Client: The target is U-scoloptoxin(16)-Sm1a from Scolopendra morsitans.

Target sequence: VEAGGRKHKHQEVCIGSDGKGHQLNQFWYDNGNCRRFYCYKDEDGLVIEQTTNCELAVAENDCRIKPGKAGRYPDCCPSVECPQESKAS

Starting minibinder: MKIVRVEAVEITIKLDGIVTAVARARRLPDDPPLYAAVARFSDGSVVRVTDTPAEITEVVAEHVREIRARQ

This is the structural model for those sequences.
């Protein structure tokens, strides 16, 4: 019976968009998709989950996309490498 | 030629365990730290706001509170 699931002090969990329980006011990471999550509950009882993603980097002209490093957001985000901003003309 | 690194933030607000709002915010290239956001709500409404992520979250949360108040 689930009726006994009362809250205790400050050890509440948020059920994130991944369906898992996570501590309030803590970051957690999905290294496979290079995302960072943060969940908290506001004073009105709303549960707010923030997901931070790497945006798609678009390489233009002489730019190239460098893969991200191993690790967690933001180290795992791809980056764009381009020649000097002012080209010799 | 211009390099743009664009960070995106997604905000999900649940009310009583039910997703009531989802906002996607993209960082604008010209002036940090502003983000352009589109928020979609469970009642079908859409709100567009450009601001800091903290202010966007508050705008979206306030709209959810308005939806709750209609209940």
């Amino acid at each position: 019976v689930e009726a006994g699931g009362r809250k205790h002090k400050h050890q509440e969990v948020c059920i994130g968009s991944d369906g898992k329980g996570h501590q309030l006011n803590q970051f957690w990471y999905d290294n496979g998709n290079c995302r960072r999550f943060y969940c908290y509950k506001d004073e009105d009882g709303l549960v707010i989950e923030q997901t931070t993603n790497c945006e798609l980097a678009v390489a233009e002209n002489d730019c190239r996309i460098k893969p991200g490093k191993a690790g967690r957001y933001p180290d795992c985000c791809p980056s764009v490498e381009c020649p000097q901003e002012s080209k010799a003309s | 030629m211009k390099i743009v690194r664009v960070e995106a933030v997604e905000i999900t607000i649940k009310l009583d365990g039910i997703v009531t709002a989802v906002a996607r915010a993209r960082r604008l290239p010209d002036d940090p730290p502003l983000y352009a956001a589109v928020a979609r709500f469970s009642d079908g409404s859409v709100v567009r706001v450009t601001d800091t992520p903290a202010e966007i979250t508050e705008v979206v949360a306030e709209h959810v509170r308005e939806i709750r108040a209609r209940q």

Consultant: All structures and binding outcomes here are predictions, with no experiment behind them.

Client: What happens with Met1 to Trp, Ala8 to Lys, Glu10 to Tyr and Arg68 to His in the binder?

Consultant: Computed binding goes down. Originally, Met1 rests against target Cys63 and Cys82, Ala8 and Glu10 pair backbones with target Asn53 and Thr51, and Arg68 hydrogen-bonds to target Asp44's backbone. The mutant has no reliable placement, so no single substitution can be blamed. The start remains the baseline.

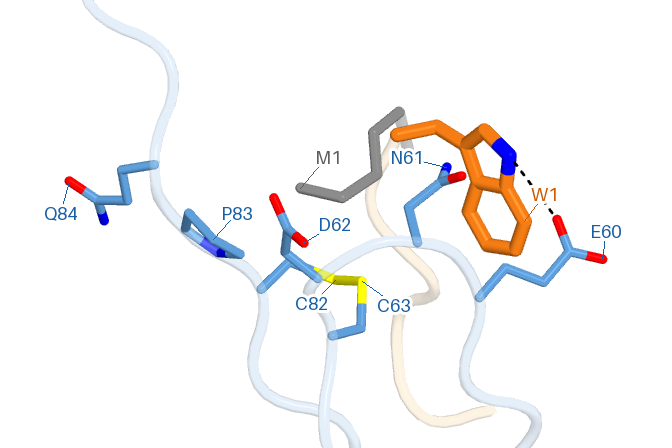
Met1 to Trp near target Cys63 and Cys82, with the old side chain gray, the new orange and target residues blue. Throughout, dashed lines are the polar contacts of just the one model drawn; the text follows the consensus of the predictions, so the two can differ.

Client: And Val6 to Arg, Glu7 to Met and Ile11 to Tyr, in the first strand?

Consultant: They are predicted to diminish binding. In the baseline, Val6 pairs with target Glu55, Glu7 hydrogen-bonds to target Tyr73, and Ile11 only grazes the target. Methionine would probably forfeit the Tyr73 bond, but the modelled complex is too uncertain to tell.

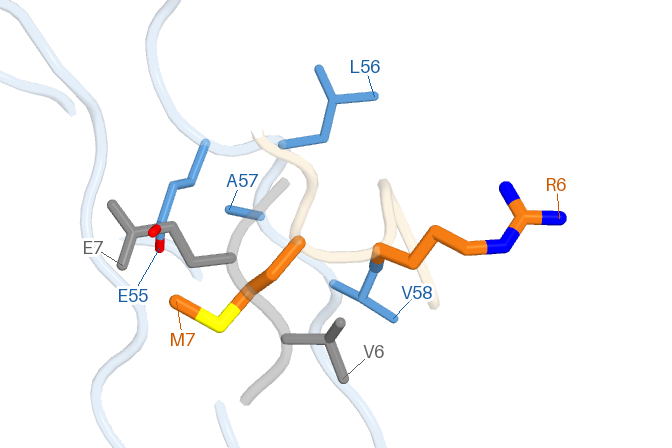
Val6 to Arg and Glu7 to Met beside target Glu55 through Val58.

Client: What about Val6 to Leu alone?

Consultant: Computed binding goes up, making this the baseline. Position 6 moves its backbone bond and packing from target Glu55 to Leu56, plausibly a better partner for a hydrophobic side chain. Binder Lys2, Ile3 and Glu7 also gain packing against target Glu60, Ala57 and Cys54, respectively.

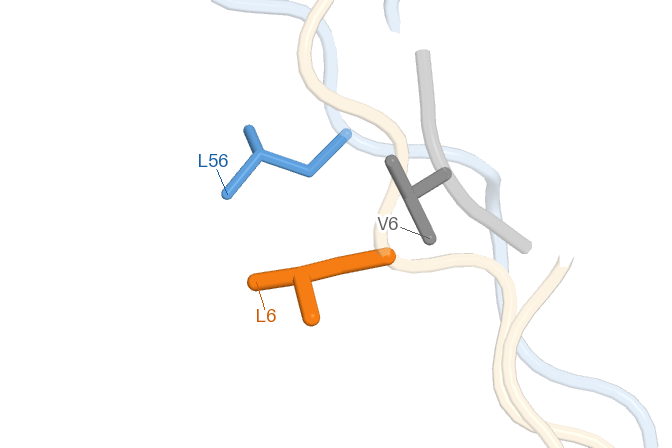
Val6 to Leu with target Leu56.

Client: Ile3 to Val, Arg5 to Leu, Lys14 to Ile and Ala61 to His?

Consultant: Predicted binding falls sharply. Beforehand, Ile3 touches target Ala57, Arg5 and Lys14 pair with target Leu56 and Val47, and Ala61, in the helix, skims target Asp42 and Leu46. Histidine might crowd that spot, but there is no dependable structure to show it.

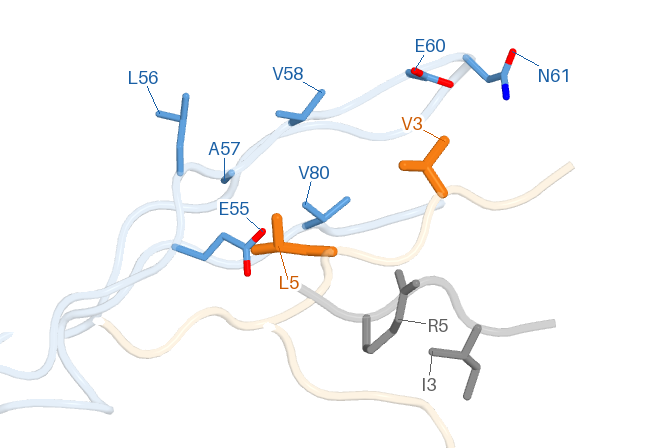
Ile3 to Val and Arg5 to Leu near target Leu56 and Ala57.

Client: How does Lys2 to Tyr fare?

Consultant: It lowers computed binding. Tyrosine leaves target Glu60 to pair with Cys82 and pack against Gln84. The binder shifts, losing contacts with target Leu56, Ala57 and Val58, which may outweigh the gains.

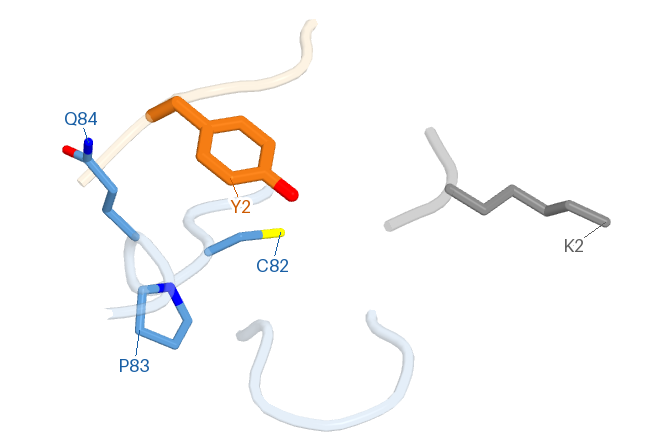
Lys2 to Tyr with target Cys82, Pro83 and Gln84.

Client: Take Arg5 to Lys, Ala8 to Val, Val9 to Ile and Ala69 to Arg.

Consultant: Computed binding probably goes down, so the baseline stays. Lys5 packs against target Glu55 and Ala57 but lacks arginine's backbone bond to Leu56. Val8 keeps its bonds to target Asn53 without the packing, Ile9 reaches target Gln50, and position 69 still has no lasting contact. Their separate effects are unresolved.

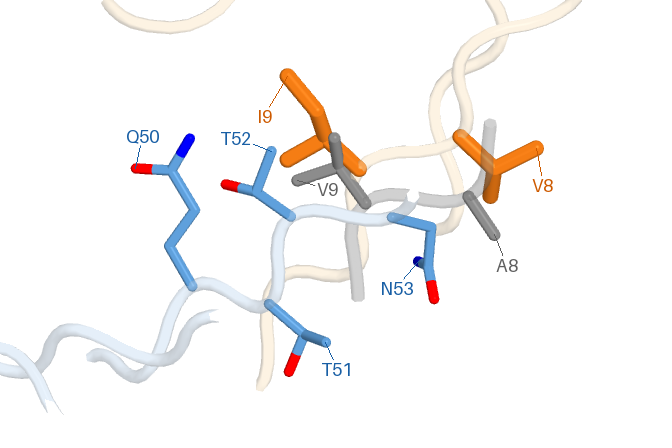
Ala8 to Val and Val9 to Ile along target Gln50 through Asn53.

Client: And just Ile3 to Glu?

Consultant: That is predicted to diminish binding. Hydrophobic contact with target Ala57 gives way to a salt bridge with target Lys66, but the carboxylate also lies near target Glu81. Repulsion may contribute, as may a shift that breaks binder Leu6's pairing with target Leu56.

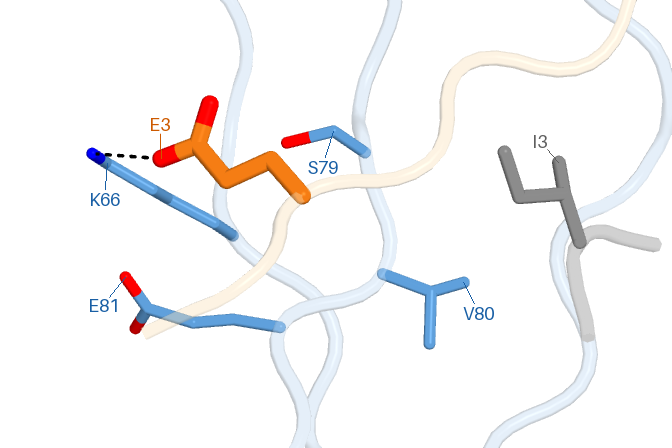
Ile3 to Glu with target Lys66 and Glu81.

Client: What of Lys2 to Tyr, Val4 to Tyr and Lys14 to Arg?

Consultant: Together they boost predicted binding and become the baseline. Arg14 keeps the pairing with target Val47, adding a salt bridge to target Glu49 and a hydrogen bond to target Ile15's backbone. The tyrosines make little contact, giving up packing against target Glu60 and Val58. Arginine's long, branched, positive side chain is a plausible contributor, though no mutant isolates it.

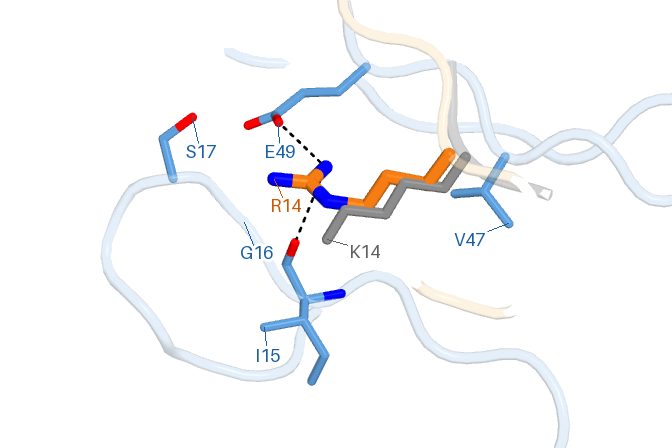
Lys14 to Arg with target Ile15, Val47 and Glu49.

Client: Met1 to Gly, Glu10 to Asp and Val47 to Ile in the binder?

Consultant: Computed binding holds about level, and none is kept. Gly1 gains a backbone hydrogen bond to target Glu60, and Asp10 adds a bond to target Asn53 while still pairing with Thr51. Binder position 47, in the fourth strand, has no consistent contact either way.

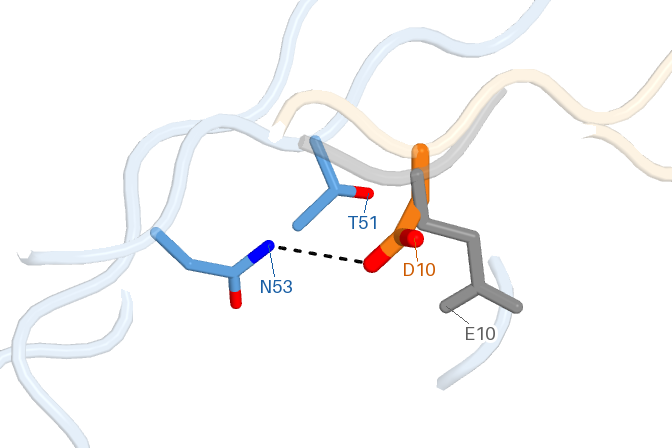
Glu10 to Asp with target Thr51 and Asn53.

Client: How about Glu10 to Tyr, Thr12 to Asn and Ile13 to His?

Consultant: Computed binding drops steeply. Baseline Glu10 and Thr12 pair with target Thr51 and Glu49, while Ile13 sits against target Leu46 and Ile48. A polar histidine may suit that greasy patch poorly, but the mutant cannot be placed with confidence.

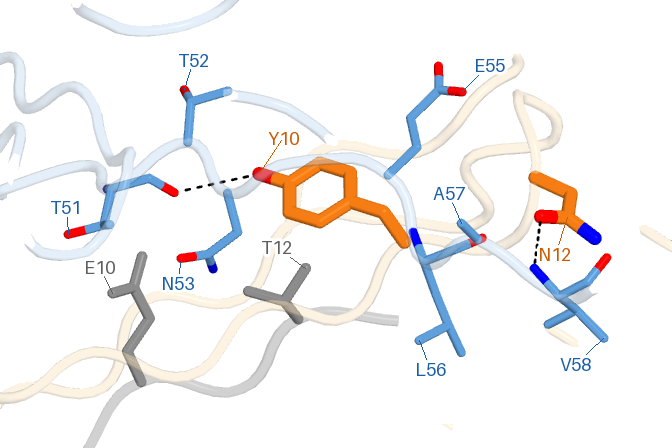
Glu10 to Tyr and Thr12 to Asn near target Thr51, Asn53 and Glu55.

Client: Glu10 to Asp by itself?

Consultant: Predicted binding is essentially unchanged, as is the baseline. The shorter side chain again bonds to target Asn53, but binder Arg14 loses its salt bridge and Arg68 its bond to target Asp44, perhaps offsetting the gain.

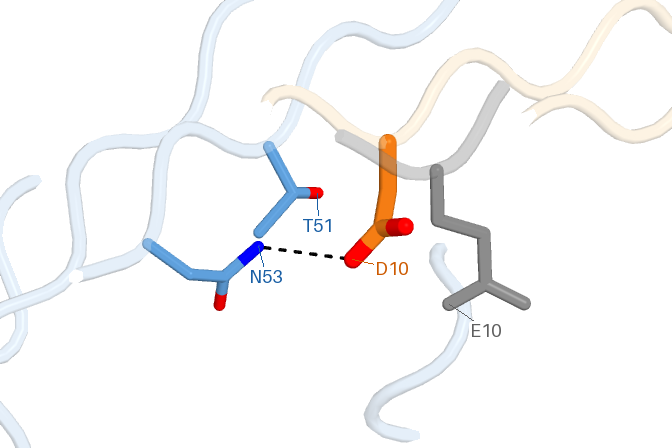
Glu10 to Asp beside target Thr51 and Asn53.

Client: Consider Tyr2 to Phe, Thr57 to Leu, Ala61 to Tyr and Arg68 to His.

Consultant: They are predicted to diminish binding greatly. Baseline Tyr2 has no stable partner, but in the helix Thr57 touches target Ile48 and hydrogen-bonds to Gln50, Ala61 brushes target Leu46, and Arg68 bonds to target Asp44. Added bulk and lost polar bonds could unseat the helix, though no trustworthy arrangement emerges.

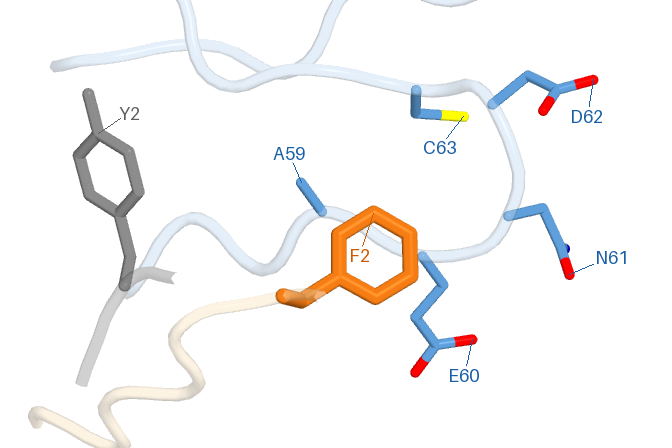
Tyr2 to Phe near target Ala59 through Cys63.

Client: And Tyr2 to Asp, Ile11 to Tyr and Arg65 to His?

Consultant: Computed binding goes far down. Asp2 gains pairing with target Cys82, and Tyr11 packing against target Gln50. However, His65 touches target Leu46 in place of arginine's salt bridges to target Asp42 and Asp44, and binder Thr57 and Arg68 lose contacts too. A loosened helix is a likely explanation.

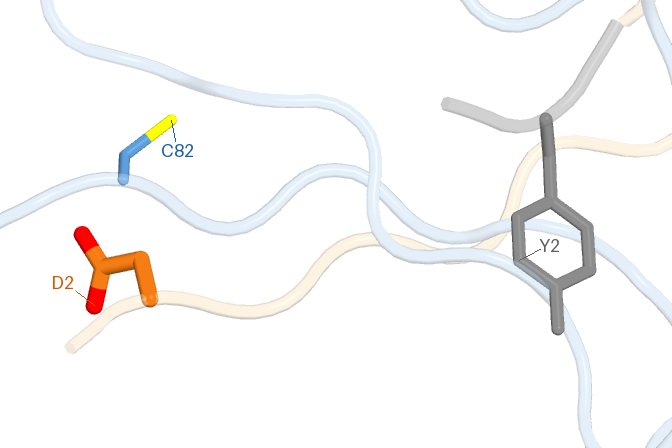
Tyr2 to Asp with target Cys82.

Client: What about Met1 to Gly, Glu10 to Asp, Arg27 to Gln and Pro33 to Asp?

Consultant: Computed binding goes up, and all four are kept. Gly1 grazes the target, Asp10 bonds to target Asn53, and binder Tyr2 and Tyr4 now pair with target Cys82 and Val80. Gln27, in the second strand, gives up a salt bridge to target Glu55, while loop position 33 still lacks a steady contact. The first two substitutions appear in an earlier neutral mutant, suggesting that Gln27, Asp33 or the combination matters. The contacts at 27 and 33 do not explain why.

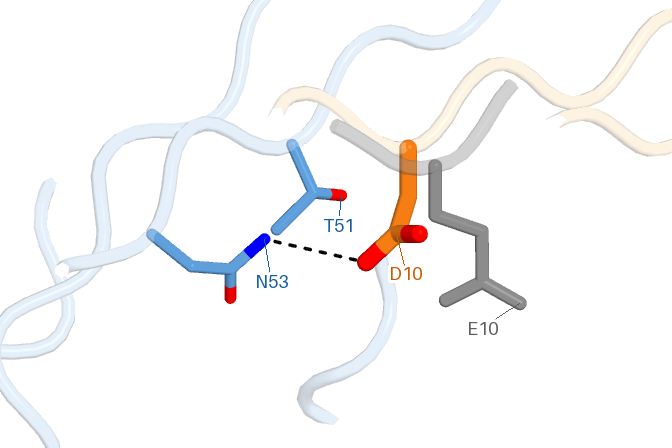
Glu10 to Asp alongside target Thr51 and Asn53.

Client: Which design ranks highest overall?

Consultant: That mutant, with a confidently modelled interface and predicted binding far above the start. It carries Gly1, Tyr2, Tyr4, Leu6, Asp10, Arg14, Gln27 and Asp33.

Its sequence: GYIYRLEAVDITIRLDGIVTAVARARQLPDDPDLYAAVARFSDGSVVRVTDTPAEITEVVAEHVREIRARQ

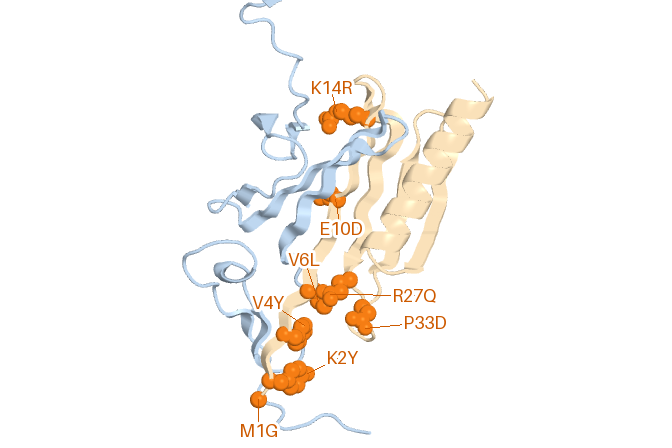
The final complex, with the target pale blue, the binder pale orange and side chains differing from the start as orange spheres.

Client: So what does this target want from a binder?

Consultant: The predictions favor a long strand whose even positions from 6 to 14 pair with the target backbone from Glu55 to Val47. Positions 2 and 4 extend this to target Cys82 and Val80, although lower-ranked mutants share that pairing. The favored side chains are leucine at 6, hydrophobic residues at 13, 15 and 64 against target Leu46, and threonine at 57 by target Ile48 and Gln50.

They also favor arginines facing the target's acids: 14 at Glu49, 26 at Glu55, and 65 at Asp42 and Asp44, with 68 reaching Asp44's backbone. They disfavor glutamate at 3 and the Tyr2 substitution alone. Histidine at 13, 65 or 68 and bulky rings at 10, 11 or 61 look risky too, though that evidence comes only from combined substitutions.